Minibinder edits against a pentraxin from Neogobius melanostomus

The starting design is a 68-residue minibinder that lays two of its strands against strands of the target, a pentraxin family member from Neogobius melanostomus. The structures and binding effects described here are a prediction model's presumably reasonable guesses, and none has been measured.

Target sequence: MSGKMLVFPEETYKAPVRLTTSTQNLGAVTVCLRYLTDLTRGTTYFSLATPSHFNGFLIYKYGSSNEISVFVRDTRSIFKGQDFQLSRWQSVCSTWDAASGLVQLWLDGKPSSMKFITNTNITGPMIIVLGQVQYETHGGGFVTEDSFMGMISDIHMWDHVLPPCHIEYYTNKQSFPVLFKKCFN

Starting design: MIEMEEVEIYYGDKQLYKVELPAPFARKIKKAIDEVKKEKGDNLTEKDLREKLNEELSKMGIAFHFSQ

Modelled complex:
Amino acid sequence: MSGKMLVFPEETYKAPVRLTTSTQNLGAVTVCLRYLTDLTRGTTYFSLATPSHFNGFLIYKYGSSNEISVFVRDTRSIFKGQDFQLSRWQSVCSTWDAASGLVQLWLDGKPSSMKFITNTNITGPMIIVLGQVQYETHGGGFVTEDSFMGMISDIHMWDHVLPPCHIEYYTNKQSFPVLFKKCFN
Amino acid sequence: MIEMEEVEIYYGDKQLYKVELPAPFARKIKKAIDEVKKEKGDNLTEKDLREKLNEELSKMGIAFHFSQ
């Protein structure tokens, strides 16, 4: 009955959630989240910075262009033709792994093409911030112009690439049961 | 108006995590971490702390699935 959601009620240069980890060495990542927003300008969903790459893993929505960018190690991939909707809950996921170097995006469970971005692991202590980009700073550099306003829920991060069927479970608001680990079809 | 608080989570001398959140959530995390340290005593592992932090973050709708 009660939802687990983070409310970003106004434009701000402050981060409502910041997590700093010890040094990590990520060879892969998947991030999924749900959002509801009326913003027509660009905004940030998820920002992971390392000391060497302030956009270690970043999911950023461009304004009214139907484009979502994913950055890995400060390199950008642009996903066009995304059916972004104001005032409606949507889910976004992005995957990347160093072995293939490929990044991919799903909006409401619809996969993009895979794009090459980098074969190099994300390394160092991570600072993860929701709703803010870390402009030229490890753990700071927040600006109102790129801040999220609205609601974000069900934020998940994995250190591996989720198979498409698990992304489908996420998109359909299904739990990840311990006993259900195989994908069919 | 929302007061933010910081929780630092150590395993021995190693800082594993630093979390900055609204004060009520930060206080719950701090309490939960203190309790698992007391419960585990000398048997405390980094995994114990990671799992407890993730348990508390999940109450806010945030889940980190690190294998190690």

The binder's second strand pairs with the target backbone at Arg18, Thr20 and Ser22. Its third strand and the flanking loops pair with target Ile155, Met157 and Asp159. Between these pairings, binder Ile62, Phe64 and Phe66 cover a hydrophobic patch that includes target Leu6, Val17, Leu19, Met126, Ile128 and Leu130.

1. The first mutant has asparagine in place of Asp13 and glutamate in place of His65, and it ranks far worse than the start. Binder position 13 has no lasting contact with the target either way. Glu65 keeps the histidine's hydrogen bonds but no longer rests against target Met157, while binder Phe66 shifts from target Met126 to Thr21. The lost ring may matter, though these small changes hardly explain so large a drop.

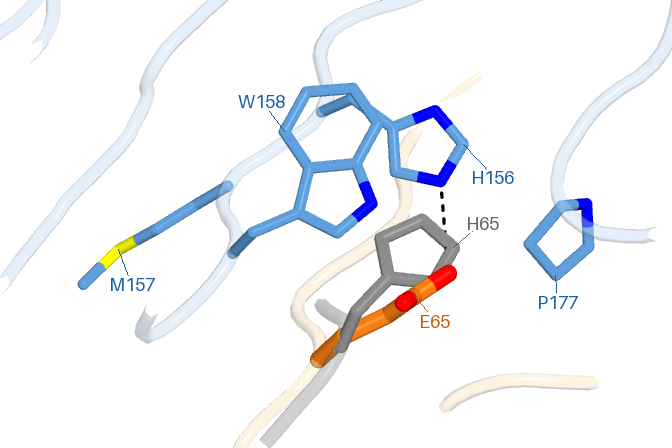
Glutamate in place of His65 near target His156, Met157 and Trp158, with the old side chain gray, the new one orange and target residues blue. Throughout, dashed lines are the polar contacts of just the one model drawn; only those that persist from model to model count as bonds in the text.

2. Tyrosine in place of Glu20, serine in place of Gly61, arginine in place of His65 and tyrosine in place of Ser67 are predicted to diminish binding sharply. The model cannot place this mutant reliably. All the replaced residues made hydrogen bonds to the target, so any of the edits could be responsible.

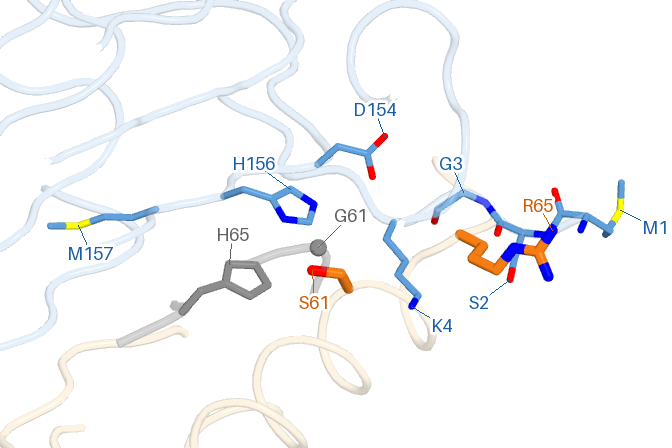
Arginine in place of His65 and serine in place of Gly61, overlaid on the earlier pose near target Lys4, Asp154, His156 and Met157.

3. With valine in place of Ala63 and proline in place of His65, the design ranks far worse. No dependable pose emerges. Proline lacks the amide hydrogen that strand pairing uses, so it plausibly disrupts the backbone bonding that His65 had with target Met157 and Asp159.

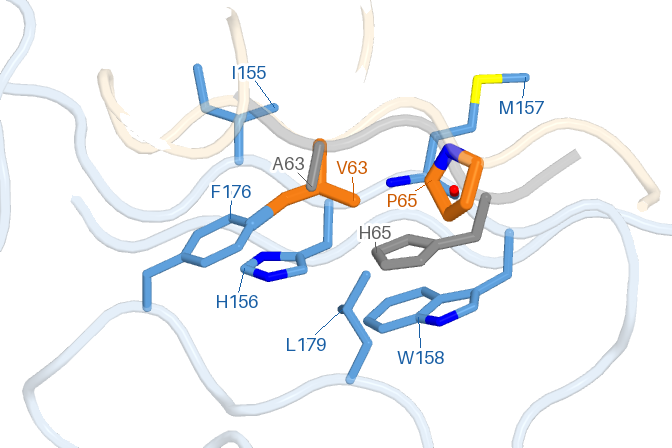
Proline in place of His65 and valine in place of Ala63, beside target Ile155, His156, Met157 and Trp158.

4. This mutant carries arginine in place of Lys18, tyrosine in place of Leu21, glutamate in place of Ser58 and glutamine in place of Met60. Predicted binding falls steeply, and the pose is uncertain. Leu21 lay against target Val17, and Met60 grazed target Leu6 and Val17. A bulky ring and a polar amide may both fit that hydrophobic spot poorly.

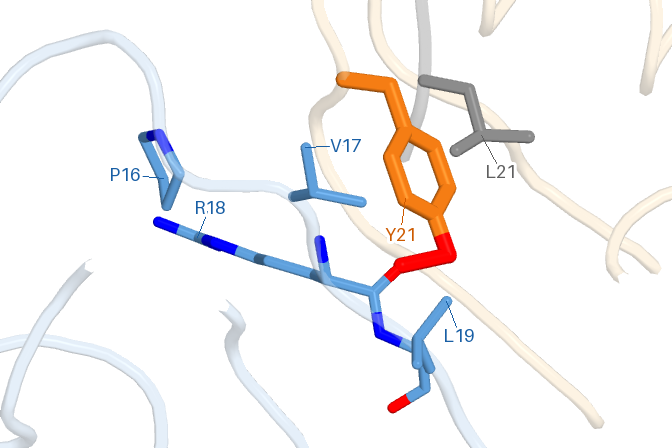
Tyrosine in place of Leu21, near target Pro16, Val17, Arg18 and Leu19.

5. Arginine in place of Met4, leucine in place of Tyr17, leucine in place of Ala63 and phenylalanine in place of Gln68 give a mutant that ranks far worse. Its position on the target is unresolved. Ala63 sat against target His156 in the middle of the strand pairing, where a longer side chain might be awkward, but the edits cannot be told apart.

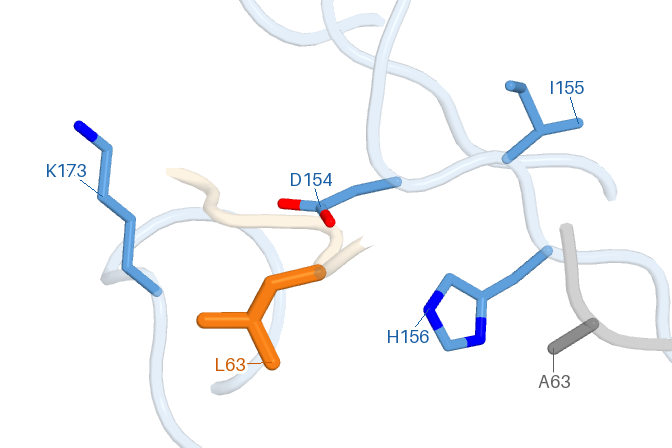
Leucine in place of Ala63, overlaid on the earlier pose beside target Asp154, Ile155, His156 and Lys173.

6. Isoleucine in place of Gln15, arginine in place of Leu16, alanine in place of Ser58 and aspartate in place of His65 are predicted to diminish binding greatly. There is no trustworthy pose to inspect. Aspartate is short and a poor strand former, and probably cannot cover target Met157 and Trp158 as the histidine did.

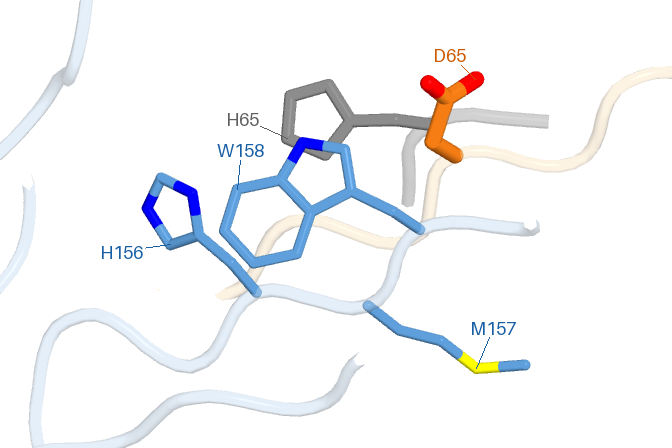
Aspartate in place of His65, beside target His156, Met157 and Trp158.

7. With glutamine in place of Ser58 and tryptophan in place of Met60, the design ranks worse. Gln58 only brushes target Lys4, as the serine did. Despite its size, Trp60 gains no firm contact, and it loses the methionine's light touch on target Val17. The starting design remains the best design so far.

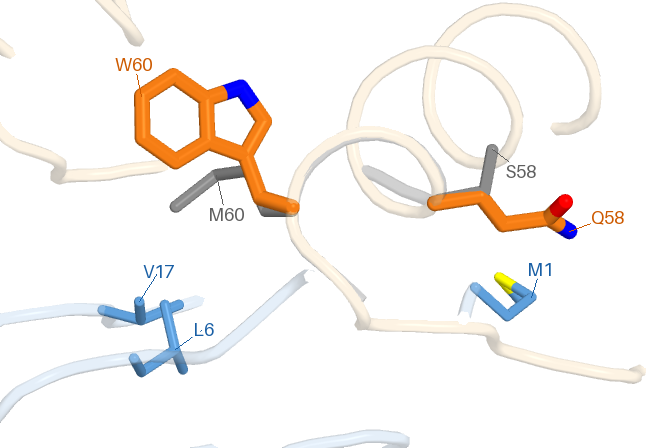
Tryptophan in place of Met60 and glutamine in place of Ser58, near target Met1, Leu6 and Val17.

8. Methionine in place of Gln15, alanine in place of Leu21, isoleucine in place of Met60 and leucine in place of Phe64 are predicted to boost binding. Ile60 settles against target Leu6, which the methionine only grazed, so a compact branched side chain may suit this spot. Otherwise the interface thins. Leu64 keeps target Leu19 but gives up Ile128 and Met157, binder Ala21 and Ile62 ease off target Val17, and binder Met4 eases off target Pro16. The contacts therefore explain the gain only in part. All four edits carry forward into the best design so far.

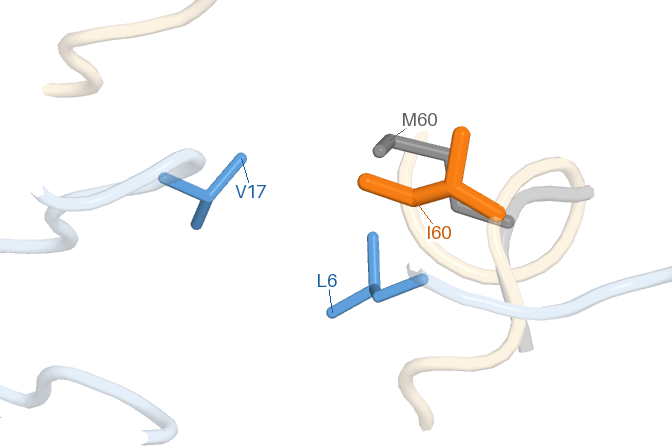
Isoleucine in place of Met60, beside target Leu6 and Val17.

9. Methionine in place of Leu16 and leucine in place of Phe66 yield a mutant that ranks better. Met16 keeps the backbone pairing with target Ser22. Leu66 lies more loosely against target Met126 and Met157 than the ring did, and binder Gln68 gains a hydrogen bond to target Gln24. The smaller side chain may let the binder's tail settle. With both edits kept, this becomes the best design so far.

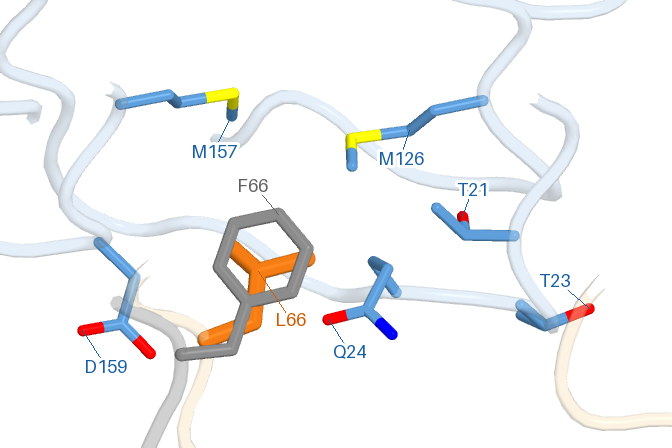
Leucine in place of Phe66, among target Thr21, Gln24, Met126, Met157 and Asp159.

10. The next mutant has isoleucine in place of Tyr17, methionine in place of Leu53, arginine in place of Lys59 and alanine in place of Leu66. It ranks far below the best design so far. Ile17 leans on target Leu19, whereas the tyrosine leaned on Thr21. Ala66 no longer reaches target Met126 or Met157, and the tail's bond to target Gln24 disappears. Those losses may outweigh the new packing of binder Val19 and Ile60 against target Leu19 and Val17.

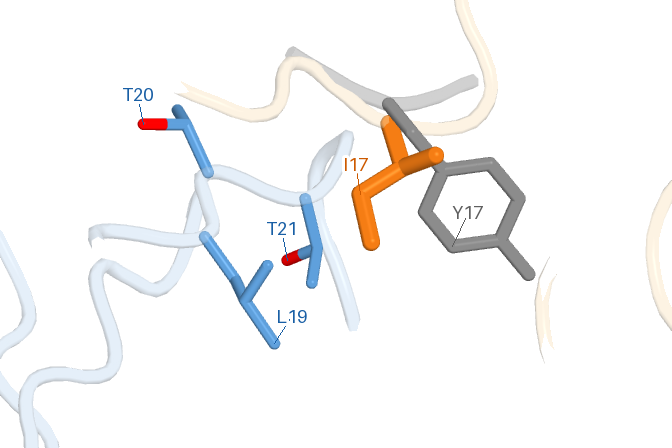
Isoleucine in place of Tyr17, near target Leu19, Thr20 and Thr21.

11. Histidine in place of Tyr17, glutamine in place of Glu20, phenylalanine in place of Leu53 and glutamate in place of Leu66 are expected to diminish binding severely. His17 makes only glancing contact, and Gln20 loses the salt bridge to target Arg18. Glu66 hydrogen-bonds to target Ser22 and Thr23, but binder Met16 stops pairing with that serine and the bond to target Gln24 goes. The new polar contacts seem a poor trade.

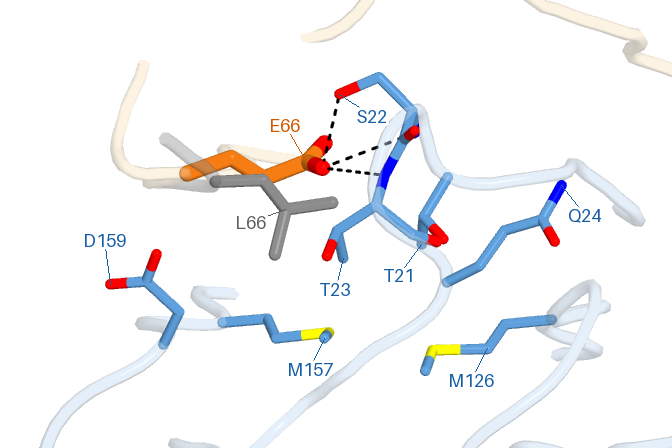
Glutamate in place of Leu66, near target Thr21, Ser22, Thr23, Gln24 and Met126.

12. With arginine in place of Met4, isoleucine in place of Lys14, glutamine in place of His65 and methionine in place of Leu66, the ranking is far worse. Arg4 gains a hydrogen bond to the backbone of target Ala15, and Met66 nestles against target Gln24 and Met157. Gln65 keeps the strand pairing, but it hydrogen-bonds to target Trp158 instead of His156 and stops covering Met157. Losing the histidine is a plausible cause, since much of the rest looks like added contact.

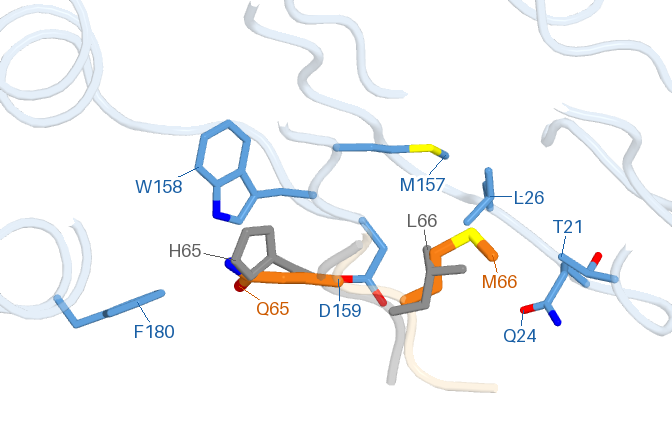
Glutamine in place of His65 and methionine in place of Leu66, near target Gln24, Met157, Trp158 and Asp159.

13. Glycine in place of Ala63, tryptophan in place of Leu64, arginine in place of His65 and valine in place of Leu66 bring a large predicted loss of binding. The binder adopts a different pose, with Trp64 against target Pro9, Leu36 and Met151, and Arg65 bonded to target Ser87 and Trp89. Rewriting this much of the third strand apparently undoes its original pairing, and the new contacts do not compensate.

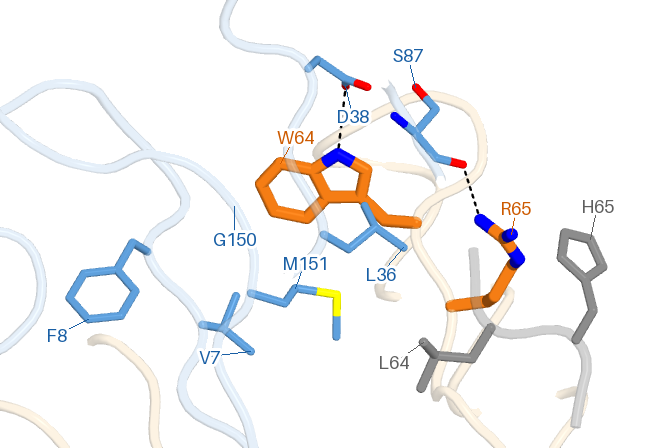
Tryptophan in place of Leu64 and arginine in place of His65, near target Leu36, Asp38, Ser87 and Met151, with the earlier binder overlaid on the mutant's pose.

14. A mutant with isoleucine in place of Met4, tyrosine in place of Lys18, isoleucine in place of Gly61 and lysine in place of Ser67 ranks far worse. The model finds no convincing placement. Gly61 and Ser67 held the ends of the third strand at target Ile155 and Asp159, and larger side chains may not fit there.

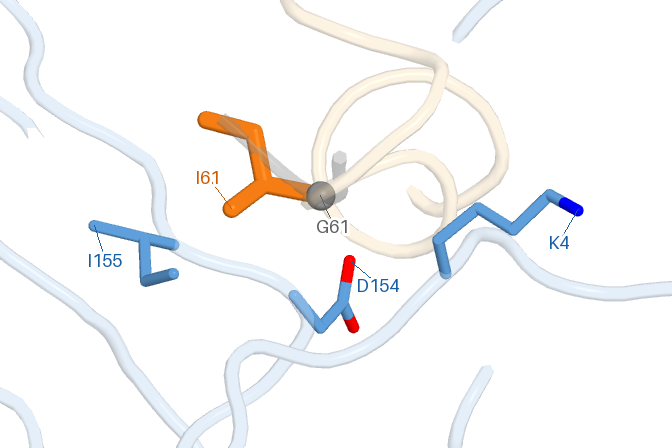
Isoleucine in place of Gly61, overlaid on the earlier pose near target Lys4, Asp154 and Ile155.

15. Leucine in place of each of Met16, Tyr17 and Glu20, together with asparagine in place of Gln68, is predicted to boost binding. Leu17 and binder Val19 now both press against target Leu19. Leu20 keeps the backbone pairing and side-chain packing with target Arg18, so the salt bridge appears dispensable. The bond to target Ser22 passes from binder position 16 to Met15, and Asn68 still bonds to target Gln24. Leu17 also appeared in mutant 5, so its value may depend on the edits around it. All four edits are kept in the best design so far, returning position 16 to its original residue.

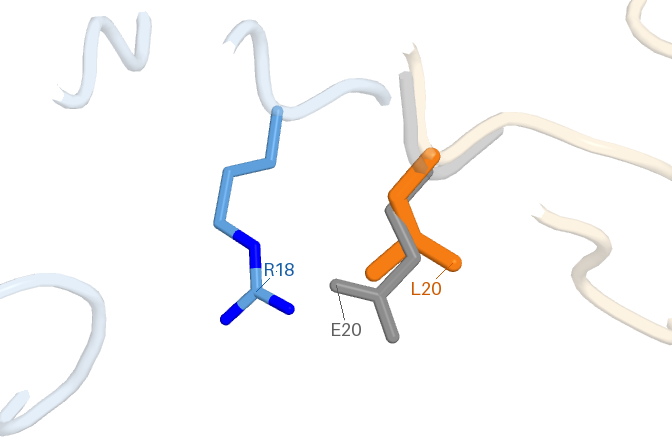
Leucine in place of Glu20, beside target Arg18.

16. Asparagine in place of Leu16, histidine in place of Lys59, tryptophan in place of Gly61 and asparagine in place of Ser67 rank far worse. The pose is again unreliable. Gly61 was bonded to the backbone of target Asp154 and Ile155, a close approach that probably leaves little room for tryptophan.

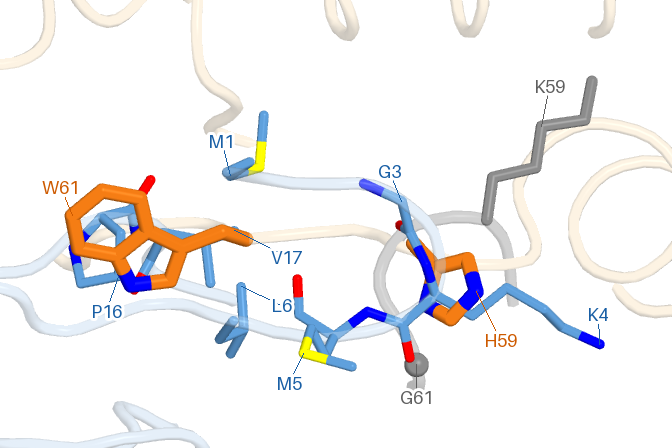
Tryptophan in place of Gly61 and histidine in place of Lys59, overlaid on the earlier pose near target Met1, Lys4, Leu6 and Val17.

17. With valine in place of Ala21, histidine in place of Lys59, valine in place of Ala63 and glutamate in place of Leu66, predicted binding drops a long way. Val63 keeps the alanine's contacts, so no simple clash is evident. Glu66 withdraws from target Met126 and Met157, binder Met15 lets go of target Thr21 and Ser22, and binder Pro22 leaves target Met1. Extra packing by binder Ile62 and Leu64 does not seem to make up for this.

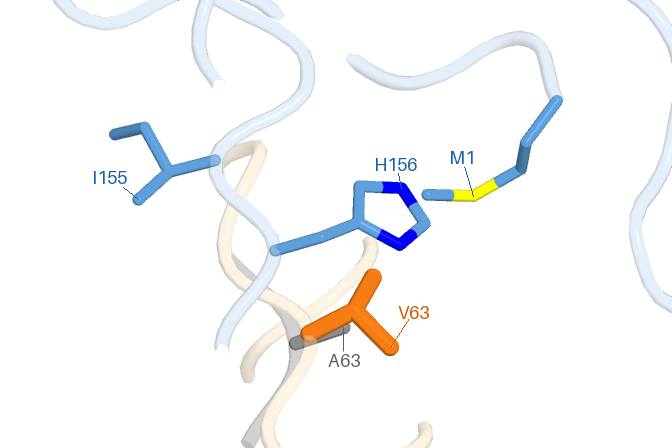
Valine in place of Ala63, beside target Met1, Ile155 and His156.

18. Phenylalanine in place of Leu57 and glutamine in place of Leu66 produce a mutant that ranks far worse. It cannot be placed with confidence. Leu57 only skimmed target Leu19, so the ring might disturb the binder's own packing. Alternatively, glutamine may be too polar beside target Met126 and Met157.

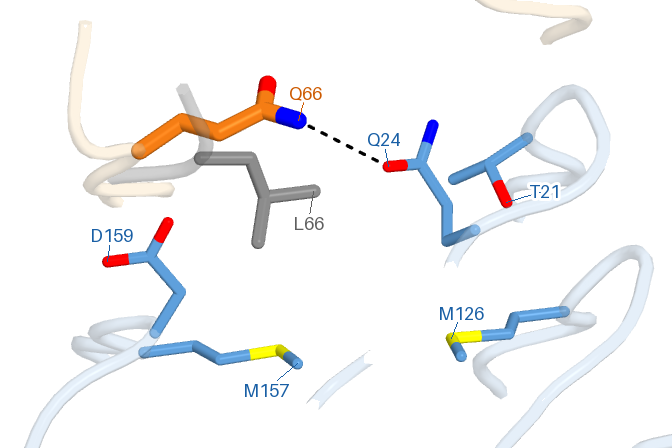
Glutamine in place of Leu66, among target Thr21, Gln24, Met126, Met157 and Asp159.

The best design overall is mutant 15, which ranks far better than the start and has a confidently predicted interface. It differs from the start in having Met15, Leu17, Leu20, Ala21, Ile60, Leu64, Leu66 and Asn68.

Final design: MIEMEEVEIYYGDKMLLKVLAPAPFARKIKKAIDEVKKEKGDNLTEKDLREKLNEELSKIGIALHLSN

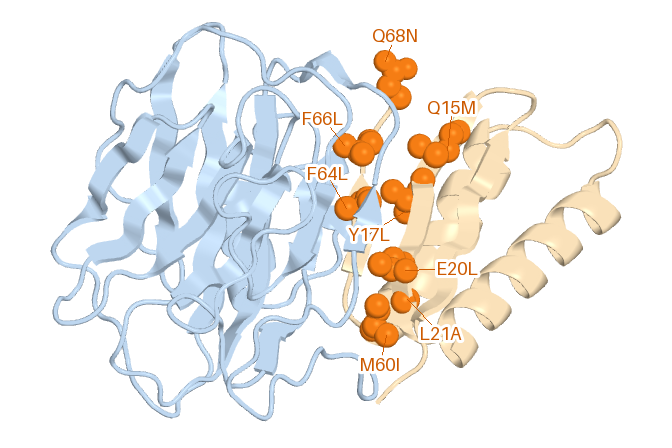
The whole final complex, with the target pale blue, the binder pale orange and side chains that differ from the start as orange spheres.

The predictions favor a binder that pairs backbones with two stretches of the target, Arg18 to Ser22 and Asp154 to Asp159, and sets medium-sized aliphatic side chains between them. In the final design, binder Leu17, Val19 and Leu64 gather around target Leu19, Ile62 meets target Ile155, and Ile60 meets target Leu6 and Met1. Binder Met15, Lys18 and Leu20 lie along target Ser22, Thr20 and Arg18, with no need for a charge to match the arginine.

Along the third strand, the predictions favor keeping binder Gly61, Ala63 and Ser67 small, and keeping His65 to bond with target His156 and cover Met157 and Trp158. Every mutant that alters one of these ranks far worse. At binder position 66 they favor leucine, as mutants with polar residues, alanine, valine or methionine there all rank far worse. They also disfavor proline in the paired strand and bulky rings at binder positions 21, 60 and 64. Because edits always come in groups, these preferences are inferred from patterns across mutants, and no single edit is shown to cause an outcome.